# Editing a minibinder against a Branchiostoma perlucin-like protein

The target is a perlucin-like protein from Branchiostoma.

Target sequence: MRQLSTTVDTLKRDLDKERSRTAGLEQRLYEMSKVPVSCPKGYAVFSEICYKAFNTRKTFSGAAAACREDGGTLAMPRDAETNGFLVSLYTSVSDQGNVWFGLHDLREEGSYEWEDGSALGTYNSWGPGEPNNHWDSEDCVHYYPIKSDKWNDAECNCQFCFTCQTVPGRP

Starting binder: GLPAISRKMTDAEILREIKMLNDRSEAALKALASEDGSGMSPAEKEAAYMRLARENRVHFEELERQLQ

All structures and binding outcomes here are computed predictions, with no measured affinities behind them.

## Step 1: L15I

L15, in the binder's first helix, rests against target L29. Changing it to isoleucine is predicted to diminish binding sharply, and the starting design remains the incumbent. The variant has no reliable docked pose. Since the two residues are equal in size and similarly nonpolar, the site probably depends on leucine's shape.

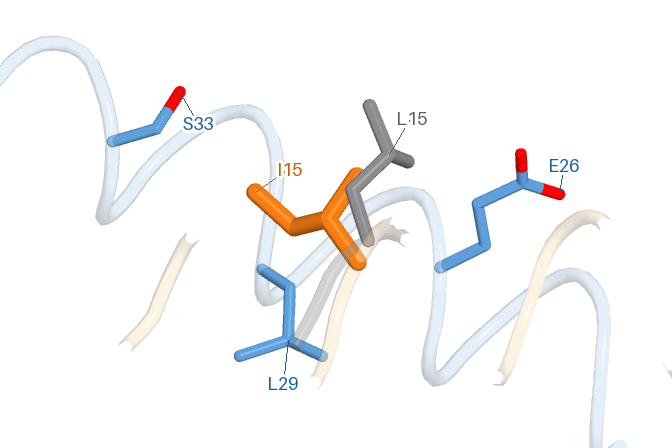
Binder L15I near target E26, L29 and S33, with the old side chain in gray, the new one in orange and target residues in blue. Only one of the repeated predictions is pictured each time, with dashes for its possible hydrogen bonds; the description keeps to bonds found in a majority of the models.

## Step 2: E46D

E46D shortens an acidic side chain in the binder's second helix that lies against target T7. Predicted affinity is lower, so the edit is dropped. D46 only grazes target L4, and binder L32 loses target L11, although binder I5 picks up target R68. Glutamate's extra methylene may provide reach that this end of the interface needs.

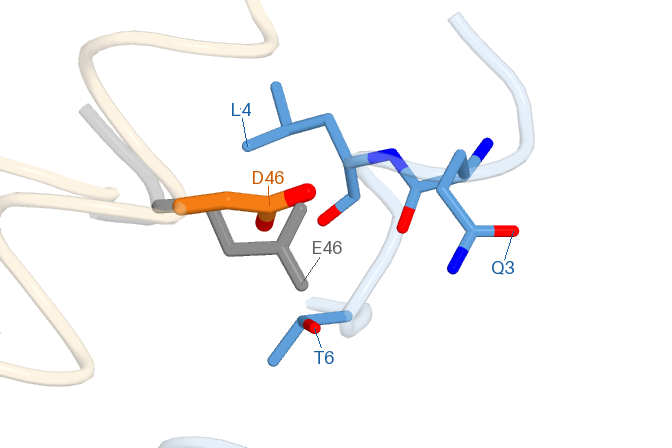
Binder E46D near target Q3, L4 and T6, with the old binder overlaid on the new pose.

## Step 3: N22Q

N22, in the binder's first helix, only brushes target T22. Lengthening it to glutamine is predicted to boost binding, and this design becomes the incumbent. Q22 hydrogen-bonds to target E26, plausibly because its amide now reaches the carboxylate. Binder K8 also gains contact with target V167, and binder L29 with target R19.

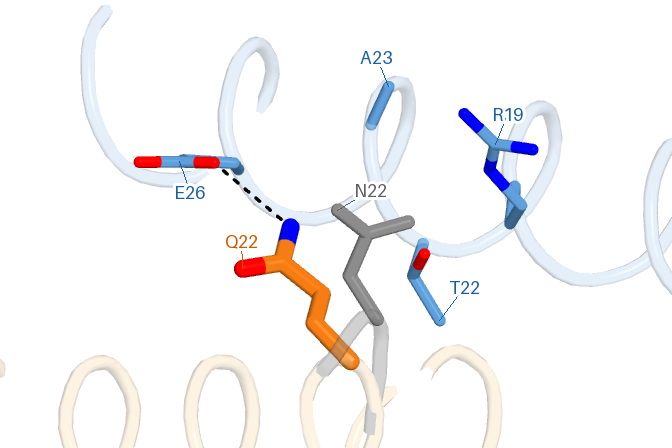
Binder N22Q among target R19, T22, A23 and E26.

## Step 4: S6T

S6 sits in the binder's N-terminal loop and makes no lasting target contact. With threonine there, predicted affinity is essentially unchanged, and the incumbent stays. T6 does not engage the target either, so its added methyl group probably has nothing to act on.

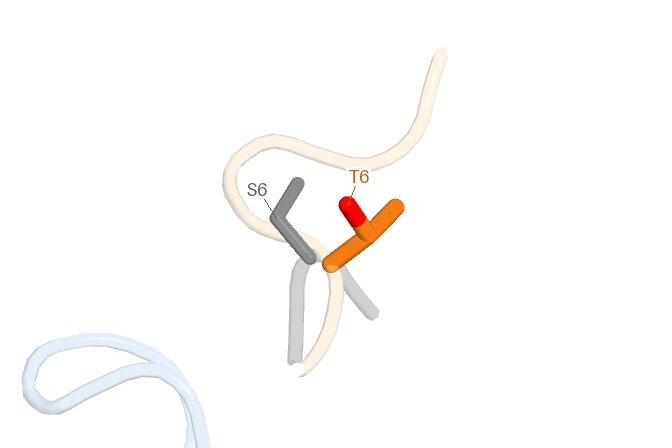
Binder S6T, with no target residue near enough to draw.

## Step 5: Y49I

Y49I replaces a tyrosine in the binder's second helix that touches target L11 and L15 and hydrogen-bonds to the L11 backbone. The edit is computed to be strongly unfavorable and is discarded. No dependable pose emerges. Isoleucine lacks both the broad ring and the hydroxyl, and either loss could matter.

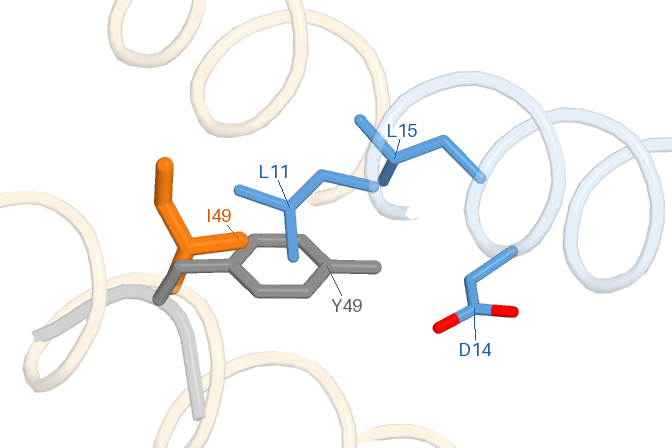
Binder Y49I near target L11, D14 and L15, with the variant overlaid on the earlier pose.

## Step 6: L15Y

Binder L15, now in contact with target E26 and L29, becomes tyrosine. Predicted affinity is much lower, and leucine stays. The binder cannot be placed with confidence. Taken with step 1, this suggests a close fit that accepts neither a bulky ring nor branching next to the backbone.

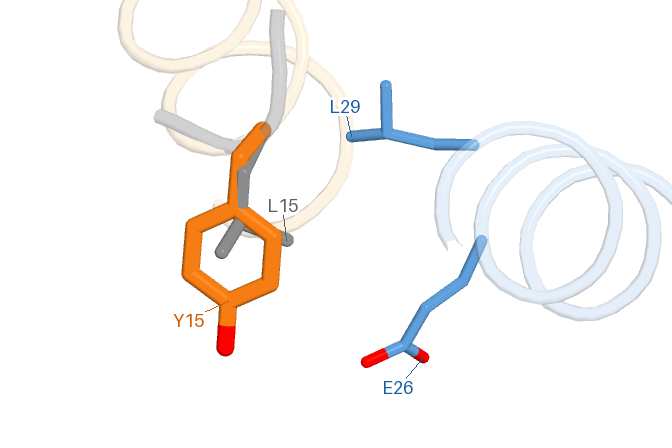
Binder L15Y beside target E26 and L29.

## Step 7: K8G and L29V

Binder K8, in the loop, forms a backbone-to-backbone hydrogen bond with target G71 and touches G71 and V167. Binder L29, in the first helix, lies against target K12, L15 and R19. Together, K8G and L29V are predicted to diminish binding severely, and neither is kept. The pose becomes uncertain. Glycine may loosen the loop and valine may fall short of the target helix, but their effects cannot be separated.

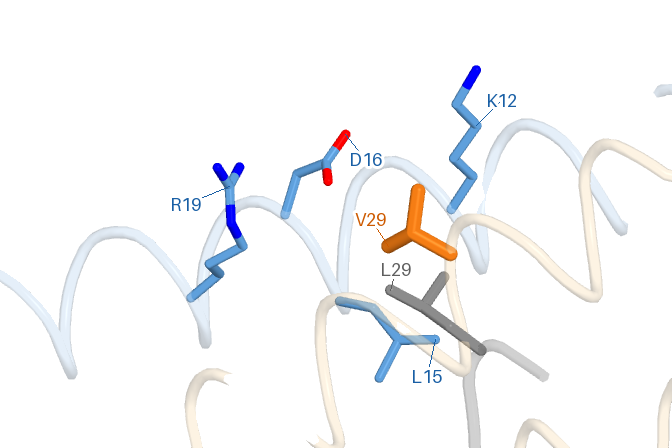
Binder L29V near target K12, L15, D16 and R19.

## Step 8: L67Q

L67, near the end of the binder's second helix, nestles among target L25, R28, L29 and M32. Substituting glutamine is computed to be highly unfavorable, so the incumbent holds. No credible complex is obtained. A polar amide is probably a poor partner for this largely nonpolar patch.

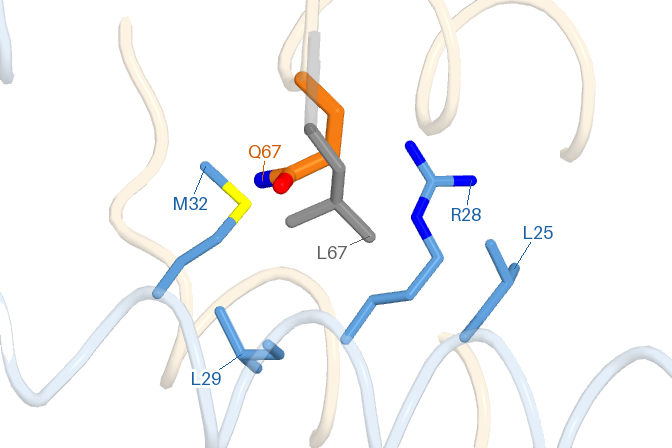
Binder L67Q near target L25, R28, L29 and M32, with the variant overlaid on the earlier pose.

## Step 9: L15I

L15I returns, this time in the design carrying Q22, where binder L15 touches target E26 and L29. Predicted affinity is far lower, and the edit is set aside. The docking is again unreliable, so the benefit of Q22 apparently cannot offset the altered shape at position 15.

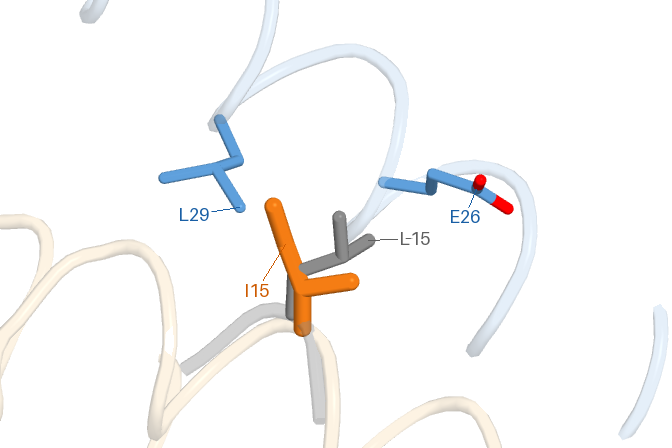
Binder L15I near target E26 and L29, with the variant overlaid on the earlier pose.

## Step 10: L29Y and Y49I

L29Y alters the binder leucine that meets target K12, L15 and R19, while Y49I removes the tyrosine that touches target L11 and L15 and bonds to the L11 backbone. The pair is predicted to diminish binding and is not adopted.

Y29 keeps the leucine's contacts and adds a hydrogen bond to target D16. I49 retains only its nonpolar contact with target L11, and binder R7 loses target G72. The setback is milder than with Y49I alone in step 5, suggesting that Y29 partly compensates.

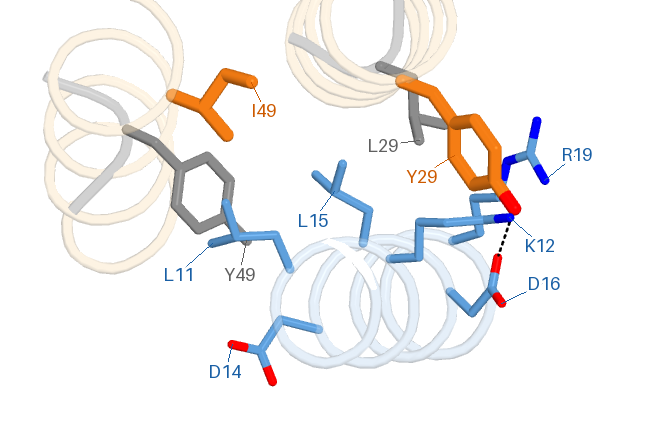
Binder L29Y and Y49I along target L11, K12, D14, L15, D16 and R19.

## Step 11: L29N

L29N puts a short amide in place of the binder leucine facing target K12, L15 and R19. The edit is computed to be very unfavorable, and the incumbent is unchanged. The model finds no trustworthy pose. Asparagine likely offers too little nonpolar surface to cover target L15 and the hydrocarbon stems of the two basic residues.

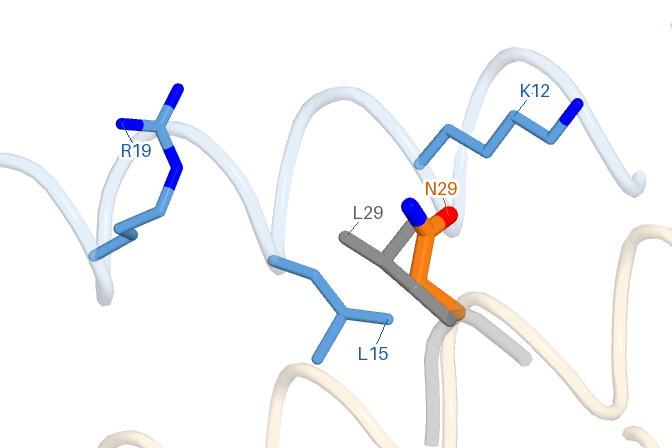
Binder L29N facing target K12, L15 and R19.

## Step 12: K8N and L29Y

K8N changes the binder loop residue that engages target G71 and V167, and L29Y changes the one against target K12, L15 and R19. Predicted affinity is much lower, so both are dropped. No well-defined pose remains. Because Y29 is accommodated in step 10, suspicion falls on the shortened side chain at position 8, though K8N is not tested alone.

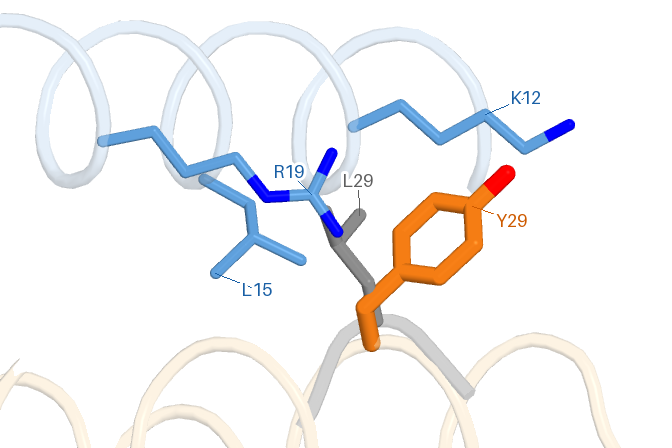
Binder L29Y near target K12, L15 and R19.

## Step 13: I5H

I5, in the binder's loop, leans on target R68 and is changed to histidine. The edit is computed to be about neutral and is not carried forward. H5 has no persistent target contact, while binder Y49 gains one with target D14. The R68 contact therefore seems dispensable.

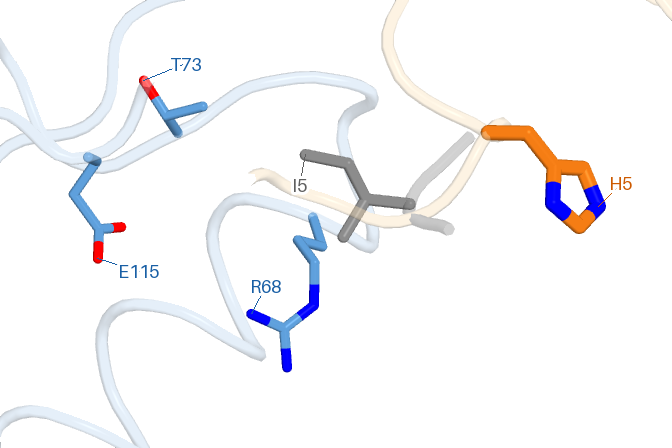
Binder I5H near target R68, T73 and E115.

## Step 14: K8R and M9L

K8R and M9L change neighbors in the binder's loop: K8 bonds to the backbone of target G71 and touches G71 and V167, while M9 only skims V167. The pair is predicted to boost binding and gives the new incumbent. R8 preserves the backbone bond and the V167 contact, and L9 remains peripheral. The contacts do not explain the gain, and neither edit can take sole credit.

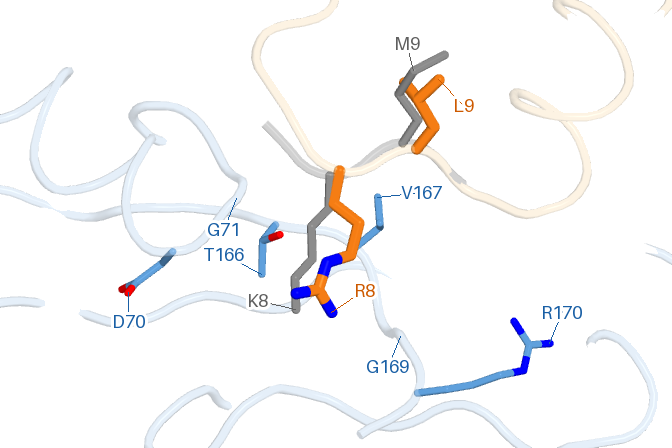
Binder K8R and M9L near target D70, G71, T166, V167, G169 and R170.

## Step 15: S6T and R57E

Binder S6 now brushes target R68 and G72, and R57, in the binder's second helix, sits close to the like-charged target R21. With S6T and R57E, predicted affinity hardly moves, and the incumbent stands.

T6 remains marginal, while E57 forms a salt bridge with target R21. Binder E26 gains a salt bridge to target R19 and contact with target L15, and binder L29 reaches target L11. However, binder L15 and Q22 both lose their hold on target E26. These gains and losses may cancel.

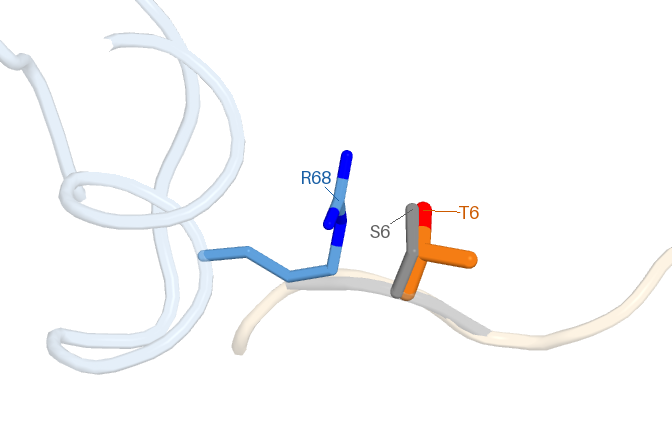
Binder S6T beside target R68.

## Step 16: L67W

L67W places a large indole where the binder's leucine meets target L25, R28, L29 and M32. This is predicted to diminish binding greatly, and L67 is retained. The complex has no convincing pose. Read alongside step 8, the result suggests that this patch needs moderate size as well as nonpolar character.

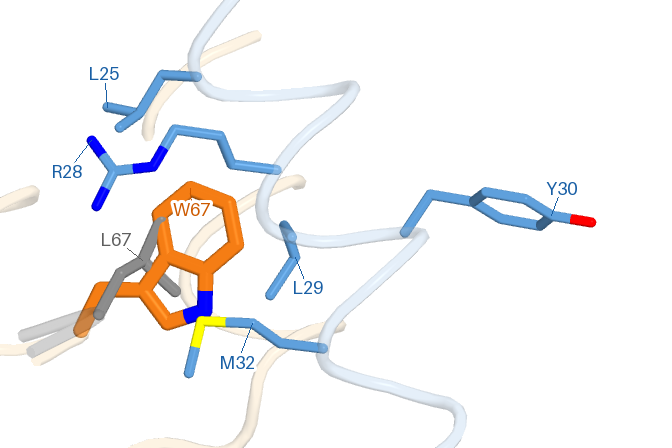
Binder L67W near target L25, R28, L29, Y30 and M32, with the variant overlaid on the earlier pose.

## Step 17: R8H and T10M

R8H and T10M alter two binder loop residues that touch target V167, with R8 also bonding to the backbone of target G71. The combination is computed to be unfavorable and is discarded.

The binder shifts, leaving H8 in glancing contact with target L29 and S33 and M10 without a steady partner. Binder R7 loses target G72 and T73, and binder D11 loses its salt bridge to target R170, while binder Q22 moves toward target L15 and E18. The loop appears to have come unmoored, and either edit could be responsible.

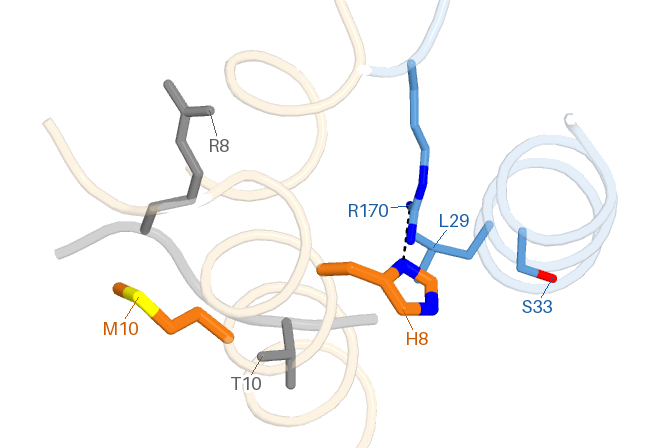
Binder R8H and T10M near target L29, S33 and R170, with the old binder overlaid on the new pose.

## Step 18: Q22N and L29F

Q22N shortens the binder residue that touches target T22 and hydrogen-bonds to target E26. L29F enlarges the one resting on target K12 and L15. Predicted affinity is about the same, so the incumbent is kept.

F29 extends its contacts to target V8 and L11, and N22 touches target R19 and hydrogen-bonds to T22 instead. Binder E26 gains a salt bridge with target R19, but binder K19 loses its bridge to target E26 and binder L32 loses target V8. The ring's wider coverage may offset giving up the glutamine favored in step 3.

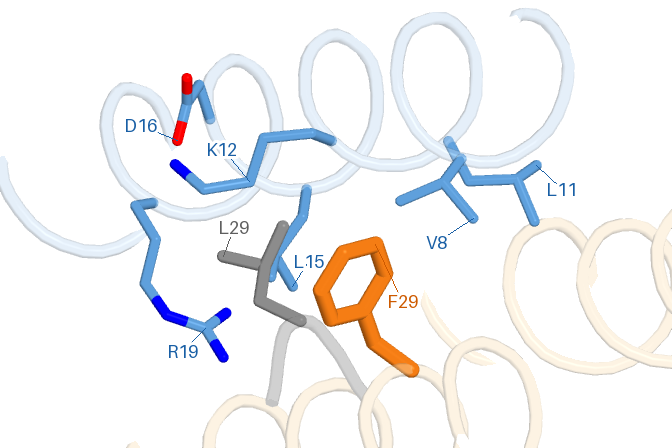
Binder L29F against target V8, L11, K12, L15, D16 and R19.

## Step 19: T10S

T10, just ahead of the binder's first helix, rests on target V167. Trimming it to serine is predicted to boost binding substantially, and the edit is kept. S10 only grazes V167. At the far end of the interface, binder E46 and M50 gain contact with target L11, while binder L32 loses target V8. The smaller residue may let the helices settle better, but the local contacts do not account for so large a gain.

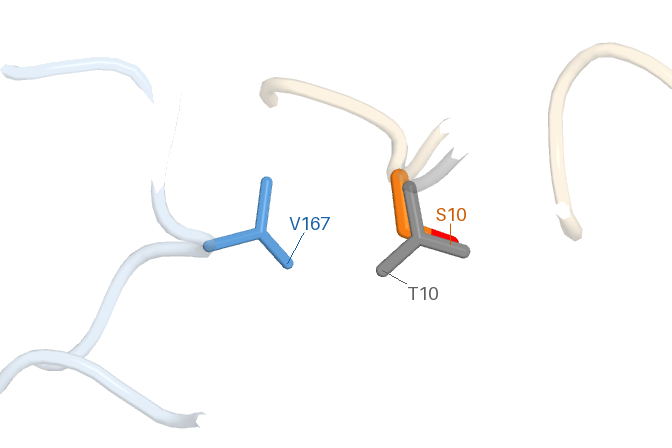
Binder T10S beside target V167.

## The resulting design

The best design carries K8R, M9L, T10S and N22Q. Its predicted affinity is much higher than the starting binder's, and its interface is modelled with confidence.

Final binder: GLPAISRRLSDAEILREIKMLQDRSEAALKALASEDGSGMSPAEKEAAYMRLARENRVHFEELERQLQ

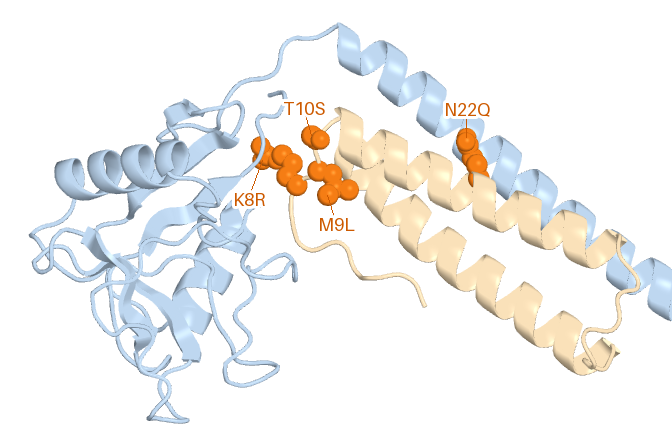
The final complex, with the target in pale blue, the binder in pale orange and side chains that differ from the start as orange spheres.

## What the predictions favor against this target

The predictions favor nonpolar coverage along the target's long N-terminal helix. Around target L25, L29 and M32, binder positions 15 and 67 do best with leucine. Avoid isoleucine or tyrosine at 15 and glutamine or tryptophan at 67. Binder I14, I18 and F60 also line this stretch, though their importance is untested.

Toward target T7, L11 and L15, keep tyrosine at binder position 49 and glutamate rather than aspartate at 46. Binder position 29 appears to need ample nonpolar surface: leucine works, aromatic rings can fit in some combinations, and asparagine is strongly disfavored.

Among polar contacts, glutamine at binder position 22 suits target E26. An added salt bridge need not raise predicted affinity, as the variant pairing binder E57 with target R21 shows.

The binder's loop forms a second attachment at target G71 and V167, next to the salt bridge from binder D11 to target R170. The favored arrangement is a long basic residue at binder position 8, best seen as arginine alongside L9, with a small serine at 10. Glycine, asparagine and histidine at 8 and methionine at 10 appear only in paired edits, all with lower predicted affinity. The edits tried at binder positions 5 and 6 make little computed difference.